# Shaping a nanobody against an HD-GYP domain protein

The target is an HD-GYP domain-containing protein from Magnetospirillum moscoviense, possibly just one domain of it: MNGTGYPFGWTAERIDTETRILTMCDIFQALCQIRPYRGRLPVDDVVAIMQTMVTAGELDPSIFRVVLANRTELYKIAIREGMEAG

The starting binder was a 124-residue nanobody: QVQLQESGGGLVQPGGSLRLSCAASGRSGYIVTLGWFRQAPGKGREFVASIDYPSGGTDYTDSVKGRFTISRDNAKNTMYLQMNNLKPEDTATYYCARLELIYTGGRYSFYDHWGQGTQVTVSS

Backbone model:
């Protein structure tokens, strides 16, 4: 056991991968929110900002490629969920 | 912590020009947008201009289009507002702002950082 408190059989790599996916989704969803003083960022600006985070080593490039490939549908979902919650 | 400091304000006659600067230090999250806002006495703070961080795309409120130009120098971590053909209705305290995406309370959300403001007065 690596001292993290996770169940036996989990590895740091597996846990890191799930965390990277959740972080990617959280950041995408957050960037799709209405800005405090302007409307929403267009989806192309959302992914452009995330690309800078990938280039800086802060987001997983392989996971981001999936987000990028599906950006239009993910954006529609993020906007719809924000309206329903609001 | 993030600190924003405006400079370049002052008193100018109608038709004159000023260049505002906003020097920034620090970073608490991911930079999204840089902007200028203004507030005249007894009024709310209103949007003037913005520049999106990665794309460089700009936007302006209608009343300043063609007269004001936002720009940035990333090497100096400084943003500028060139204000030409100033009018009395441009009189206000001008604030620079940096919109960041920050992680707080278990989620990511937008957060605005503000400068202290610099006074621009357009009067004969």

Numbering runs sequentially along each chain, without an antibody numbering scheme. All structures here were predicted, and every effect came from comparing computed interfaces, with nothing measured.

The site combined helices and loops. One helical stretch of the target offered Asp26, Ile27, Ala30 and Leu31, and another offered Asp45, Ile49, Thr52 and Met53, with Glu58 just beyond. Between them ran a loop carrying Arg35, Pro36, Tyr37 and Arg38. The nanobody met this surface with its three variable loops, CDR1 to CDR3, and two framework phenylalanines.

## 1. Y30G

The binder's Tyr30, in CDR1, rested against the target's Met53 and Glu58. With Y30G in place, the binder was predicted to bind far worse. No reliable pose emerged. Glycine removes the whole side chain and loosens the backbone, and either could have unsettled the loop.

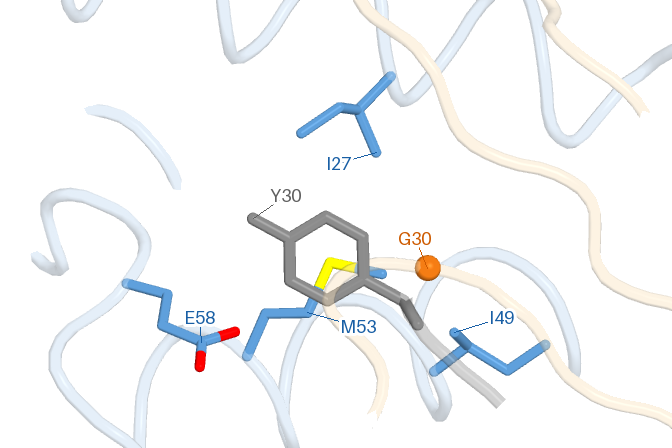
Y30G laid onto the earlier pose near target Met53 and Glu58, with the old side chain gray, the new residue orange and target residues blue. Dashes in these pictures mark polar contacts in a single prediction; the description keeps to bonds found in a majority of the models.

## 2. L101P

In CDR3, the binder's Leu101 lay against the target's Ile27, Ala30 and Leu31. Per the model, L101P severely impaired recognition. The variant could not be placed with confidence. Proline probably reached this hydrophobic patch poorly, and its ring may have distorted the loop.

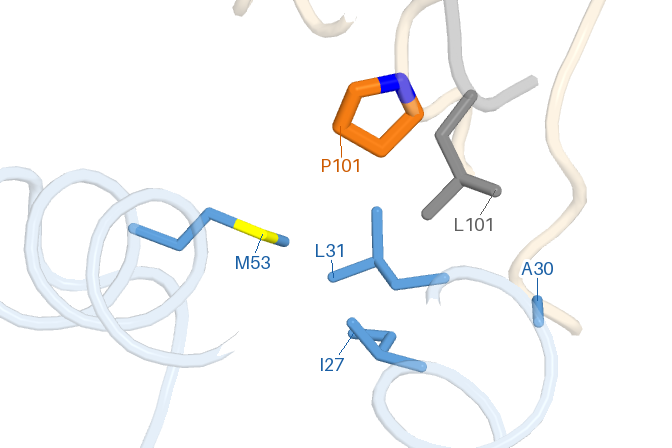
L101P beside target Ile27, Ala30 and Leu31.

## 3. S55D

The binder's Ser55, in CDR2, only grazed the target's Asp45. The takeaway for S55D was that predicted binding held steady, so it was not kept. The aspartate found no lasting partner, and the pose shifted, trading some contacts for others. Staying clear of the target may have spared it repulsion from Asp45.

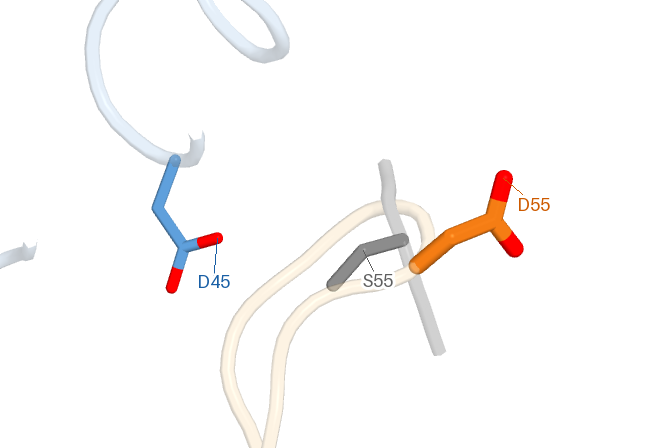
S55D with target Asp45.

## 4. S50E+Y108H

The binder's Ser50, in CDR2, hydrogen-bonded to the target's Arg38, while Tyr108, in CDR3, leaned on the target's Asp26 and Ile27. With both substitutions, modelled binding improved, and this became the best design so far.

Glu50 formed salt bridges with the target's Arg35 and Arg38. His108 preserved the old packing and added hydrogen bonds to Asp26, one involving backbone. An acid suits a pair of arginines, and histidine can donate a hydrogen bond to an aspartate, so either could have helped.

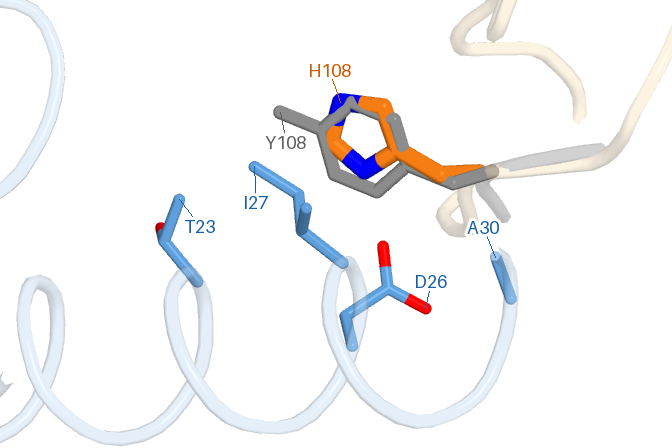
Y108H near target Asp26, Ile27 and Ala30.

## 5. Y30K+E50G

The binder's Tyr30 touched the target's Met53 and Glu58, and Glu50 paired with its Arg35 and Arg38. Together, Y30K+E50G sharply weakened predicted recognition. Lys30 held on to Met53 but formed no salt bridge with Glu58, and Gly50 hardly reached Arg38. A ring and two charge pairs had gone at once, leaving the blame undivided.

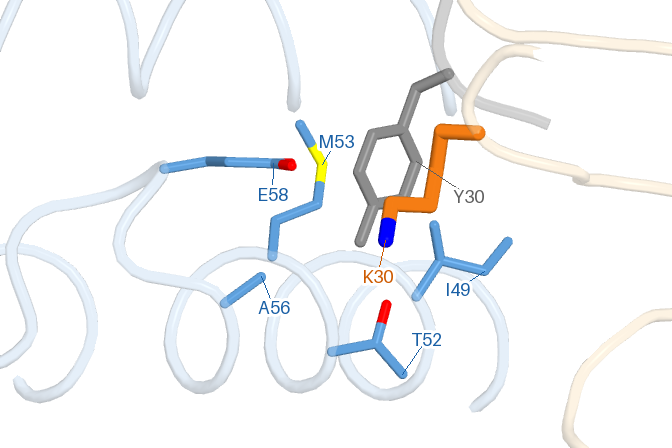
Y30K near target Met53 and Glu58.

## 6. Y103H

The binder's Tyr103, in CDR3, made only glancing contact with the target's Asp26. Computed binding deteriorated with Y103H. In a shifted pose, His103 packed against the target's Ile27 and Met53 and hydrogen-bonded to Glu58, while the binder's Glu50 lost both salt bridges. A small polar ring on hydrophobic neighbors may have been too little compensation.

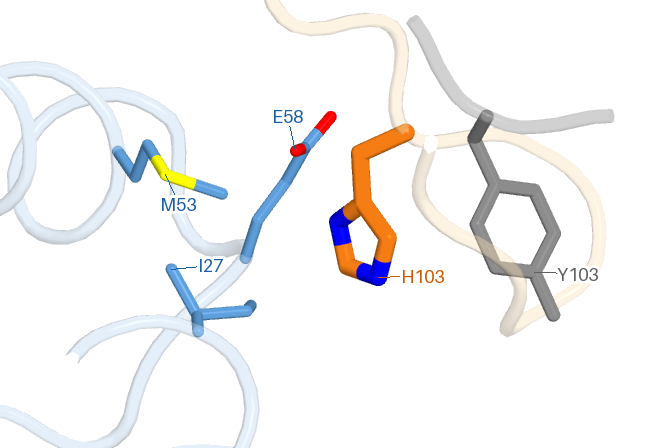
Y103H near target Ile27, Met53 and Glu58, with the old binder laid onto the new pose.

## 7. Y30M

This variant replaced the binder's Tyr30, still seated on the target's Met53 and Glu58, with methionine. The resulting binder was expected to bind much worse, and it had no dependable pose. Hydrophobic bulk alone seemed insufficient, perhaps because a flexible chain cannot reproduce a flat, rigid ring.

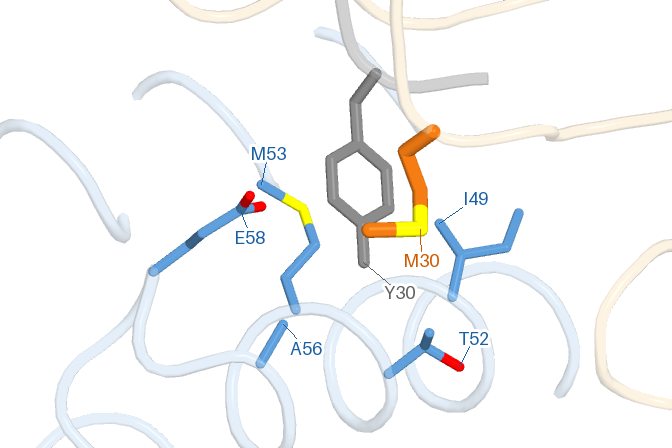
Y30M near target Met53, Ala56 and Glu58.

## 8. Y30L+P54R

Besides the binder's Tyr30, on the target's Met53 and Glu58, this pair changed CDR2's Pro54, which sat on the target's Ile49 and Thr52. According to the model, recognition suffered. Leu30 retained only Met53. Arg54 kept Thr52 and formed a salt bridge with Glu58, but let go of Ile49. The new charge pair apparently did not repay the lost packing.

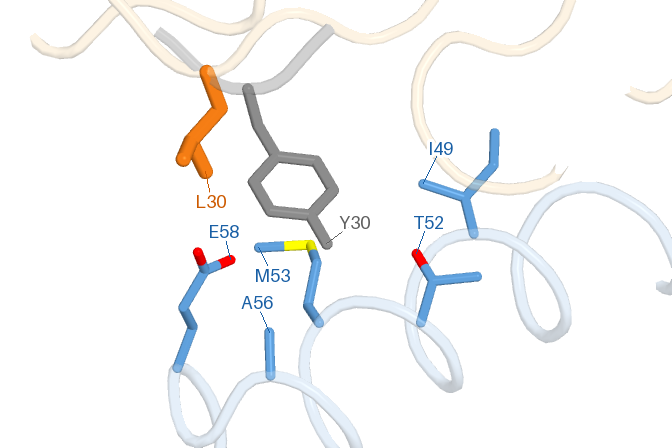
Y30L near target Met53 and Glu58.

## 9. Y30M+L99E

The binder's Tyr30 contacted the target's Met53 and Glu58, and Leu99, in CDR3, lay along the target's Arg35. For Y30M+L99E, predicted binding fell steeply. Met30 reached both of the tyrosine's partners and Glu99 paired with Arg35, but the pose moved and the binder's Glu50 lost that arginine. Since Y30M alone had been so costly, this said little about Glu99.

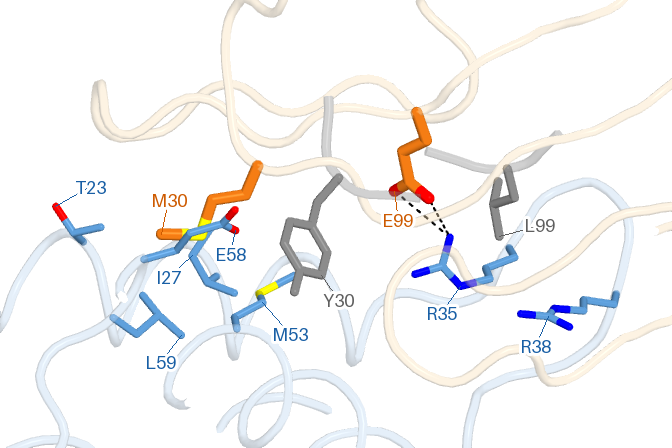
Y30M+L99E with target Arg35, Arg38, Met53 and Glu58.

## 10. F110K+D112L

In CDR3, the binder's Phe110 covered the target's Ala30, Leu31 and Arg35, and Asp112 formed a salt bridge with its Arg38. With F110K+D112L, the binder was modelled as binding far worse.

Lys110 hydrogen-bonded to the target backbone at Ala30 and Gln33 and lay against Arg35, while Leu112 touched Pro36 and Tyr37. Likely costs included uncovering Leu31, placing a positive charge beside an arginine and removing Asp112's salt bridge.

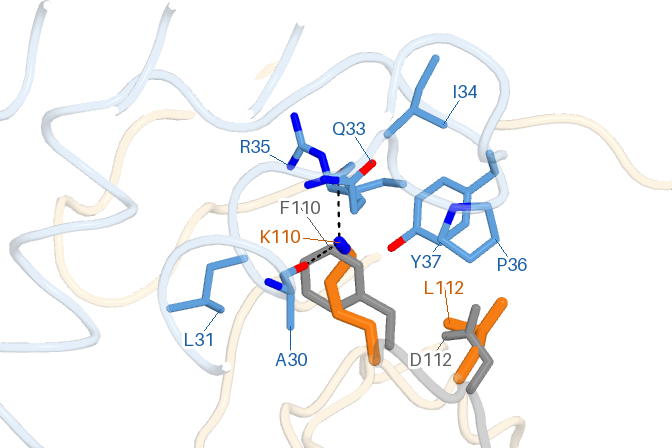
F110K+D112L along target Ala30, Leu31, Gln33, Arg35, Pro36 and Tyr37.

## 11. Y103F

Here the binder's Tyr103, which just brushed the target's Asp26, lost its hydroxyl. Per the model, Y103F enhanced recognition, making this the best design so far.

The pose shifted, and Phe103 settled against the target's Thr23, Ile27, Met53 and Glu58, spanning both helical stretches. The binder's Val32 and Thr33 also gained packing, although Glu50 lost its salt bridge to the target's Arg35. The benefit probably came from the new seating, with a large ring on a mostly hydrophobic patch.

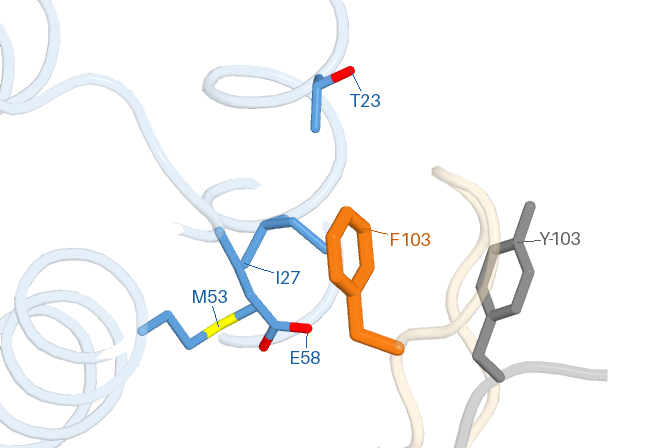
Y103F among target Thr23, Ile27, Met53 and Glu58, with the old binder laid onto the new pose.

## 12. D52R+L99Y

The binder's Asp52, in CDR2, sat close to the like-charged Asp45 of the target. Leu99 now touched the target's Pro36 and made a backbone hydrogen bond with Tyr37. Predicted binding improved with D52R+L99Y, and the pair joined the best design so far.

Arg52 packed against Asp45 and formed a salt bridge with it, turning a likely repulsion into an attraction. Tyr99 kept the leucine's contacts and added packing on Tyr37. Both made chemical sense, but neither was tested alone.

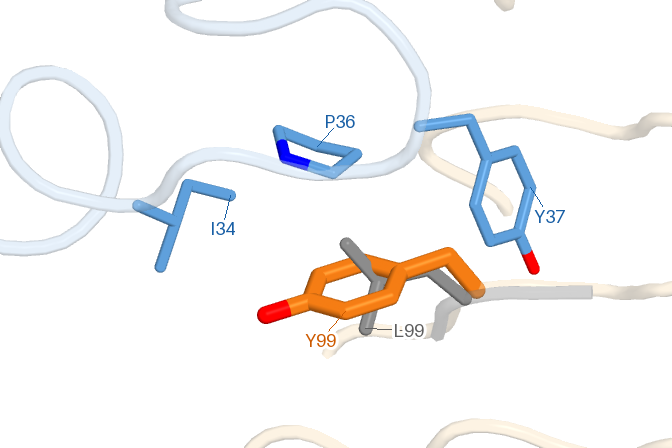
L99Y beside target Ile34, Pro36 and Tyr37.

## 13. S55L+L101H

By now the binder's Ser55 hydrogen-bonded to the target's Asp45, and Leu101 rested on its Met53. With S55L+L101H in place, the binder was expected to bind much worse. Leu55 lay against Asp45 and Ala48, His101 stayed on Met53, and the binder's Thr33 and Phe47 lost the target's Tyr37. Putting a greasy group by an acid and a polar ring by a methionine may have mismatched both spots.

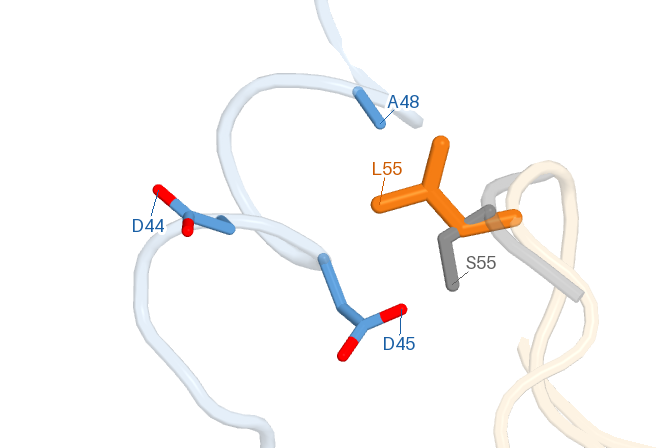
S55L near target Asp44, Asp45 and Ala48.

## 14. E50A

At this stage the binder's Glu50 merely packed against the target's Arg38. The model suggested that E50A left recognition intact, and it was not carried forward. Ala50 had no stable contact. The binder's Asp59 and Tyr60 lost their bonds to Arg38, while Val32 and Thr33 picked up the target's Pro36. In this pose, the glutamate appeared dispensable.

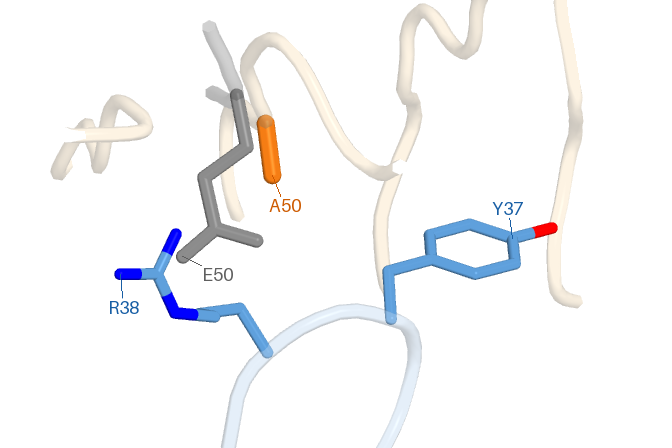
E50A near target Tyr37 and Arg38.

## 15. V32M+G35V

The binder's Val32, in CDR1, nestled against the target's Leu41 and Ile49, and Gly35 scarcely met its Tyr37. Here the computed takeaway was weaker binding.

Met32 reached the target's Leu31, Ile34 and Ile49 but left Leu41, and Val35 pressed on Tyr37. The binder's Tyr99 and Asp112 lost their hydrogen bonds to that tyrosine, suggesting that the extra bulk disturbed a close fit.

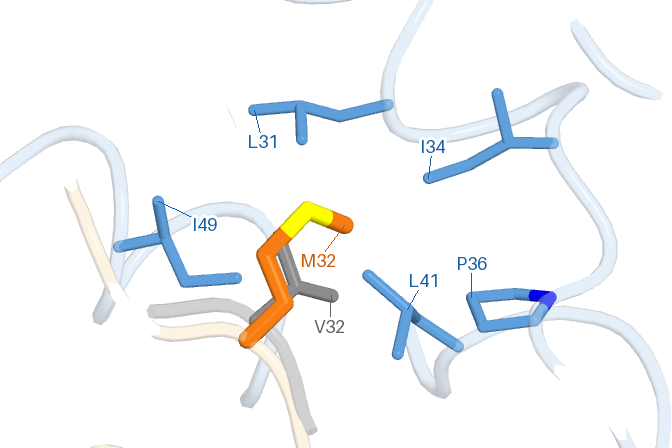
V32M among target Leu31, Ile34, Leu41 and Ile49.

## 16. F103Y

This substitution restored the hydroxyl to the binder's Phe103, which lay on the target's Thr23, Ile27, Met53 and Glu58. With F103Y, the binder was predicted to bind about the same, and phenylalanine stayed. Tyr103 made the same contacts. The earlier gain therefore seemed to reflect where the ring sat more than any objection to a hydroxyl.

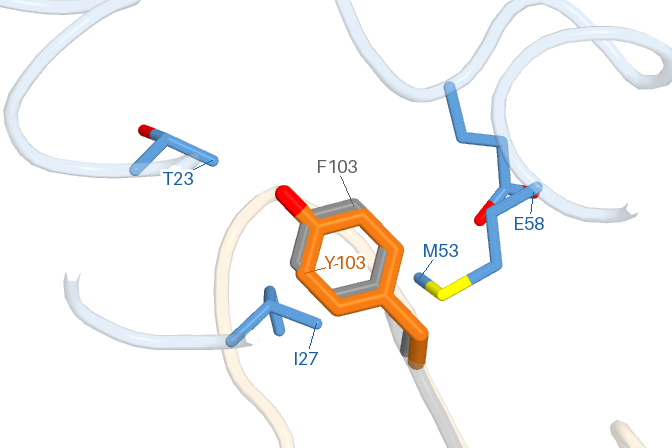
F103Y among target Thr23, Ile27, Met53 and Glu58.

## 17. R52K+A97K

The binder's Arg52 formed a salt bridge with the target's Asp45, and Ala97, in CDR3, tucked against its Tyr37. Per the model, R52K+A97K impaired recognition. Lys52 touched the target's Pro42 and Asp45 without a salt bridge, and Lys97 found no steady partner. The binder's Thr33 and Arg98 also lost Tyr37. Arginine's broader charged group may have mattered, as may crowding by Lys97.

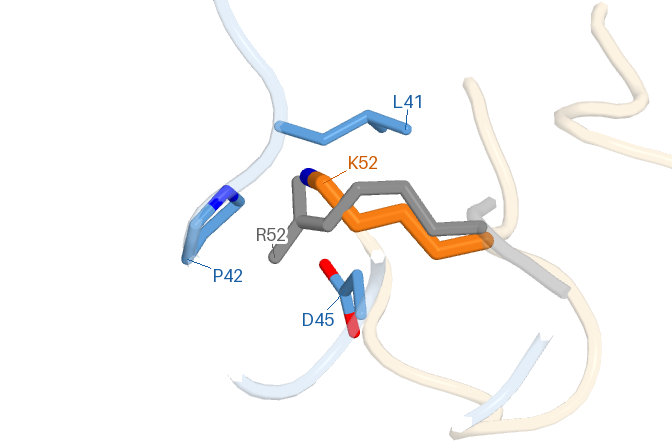
R52K near target Leu41, Pro42 and Asp45.

## 18. G35D+Y53A

The binder's Gly35 lightly touched the target's Tyr37, and Tyr53, in CDR2, skimmed its Asp45 and Ile49. Modelled binding declined with G35D+Y53A. Asp35 formed a salt bridge with the target's Arg38, while Ala53 made no lasting contact. The binder's Thr33 and Phe47 came off Tyr37, so the added charge may have rearranged a well-packed region, though losing Tyr53 could also have contributed.

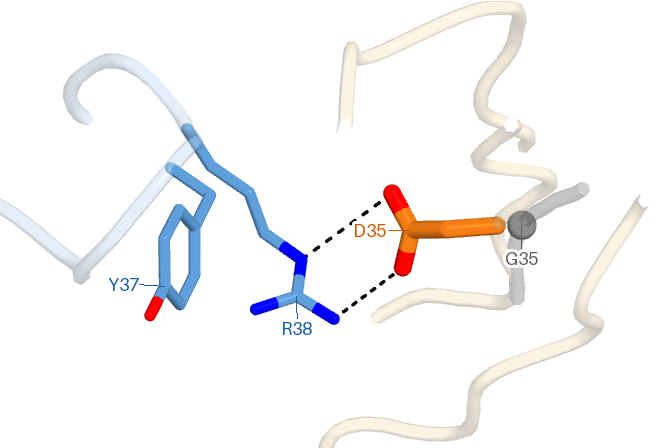
G35D beside target Tyr37 and Arg38.

## 19. Y30S+L34P

The binder's Tyr30 now covered the target's Met53, Ala56 and Glu58 and hydrogen-bonded to Glu58, while Leu34 had only marginal contact with the target's Tyr37. With Y30S+L34P, predicted binding was far worse. Ser30 merely brushed the tyrosine's patch, and Pro34 remained peripheral. A hydroxyl without the ring probably lacked the reach, and proline may also have strained the binder's backbone.

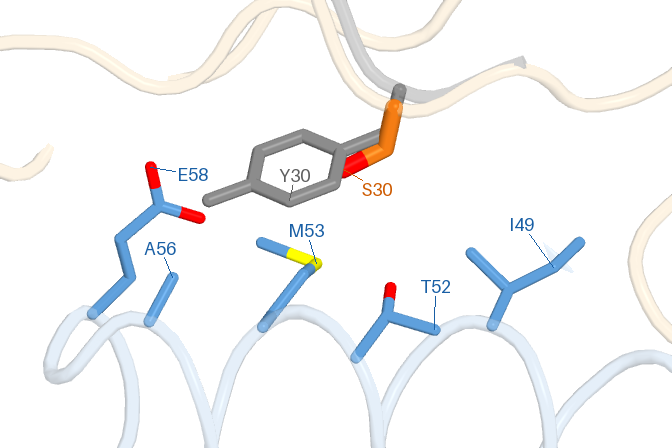
Y30S near target Thr52, Met53, Ala56 and Glu58.

## The best design and what this target wants

The best design overall came from variant 12, carrying S50E+D52R+L99Y+Y103F+Y108H: QVQLQESGGGLVQPGGSLRLSCAASGRSGYIVTLGWFRQAPGKGREFVAEIRYPSGGTDYTDSVKGRFTISRDNAKNTMYLQMNNLKPEDTATYYCARYELIFTGGRHSFYDHWGQGTQVTVSS

It was predicted to bind far better than the starting nanobody, with a confidently modelled interface.

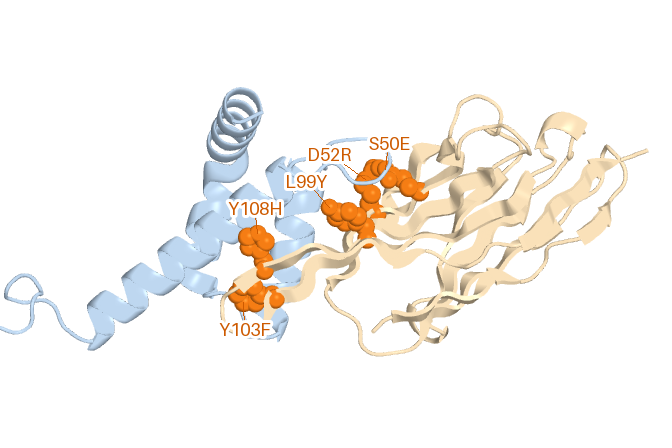
The final complex, with the target pale blue, the binder pale orange and side chains that differ from the start as orange spheres.

The predictions favored aromatic rings on the target's helical face. The clearest case was the binder's Tyr30, over the target's Met53 and Glu58: every variant that replaced it fared worse. Binder position 103 accepted phenylalanine or tyrosine once seated by the target's Ile27 and Met53. The binder's Leu101 and Phe110 supplied further hydrophobic cover, and His108 offered a hydrogen bond to the target's Asp26.

Around the target's Tyr37, the predictions favored a close fit, with the binder's Phe37, Phe47 and Tyr99 packing against it, Asp112 hydrogen-bonding to it, and positions 35 and 97 staying small. The binder's compact Val32 and Pro54 covered the target's Ile49. Arg52 and Ser55 on the binder complemented the target's Asp45, and Asp59 paired with its Arg38, while Glu50 was optional in the final pose. Much of this evidence came from paired substitutions or contacts alone, so individual contributions remained uncertain.

The predictions argued against proline at binder position 101, polar replacements on hydrophobic patches, extra bulk around the target's Tyr37, and new salt bridges bought at the expense of existing packing.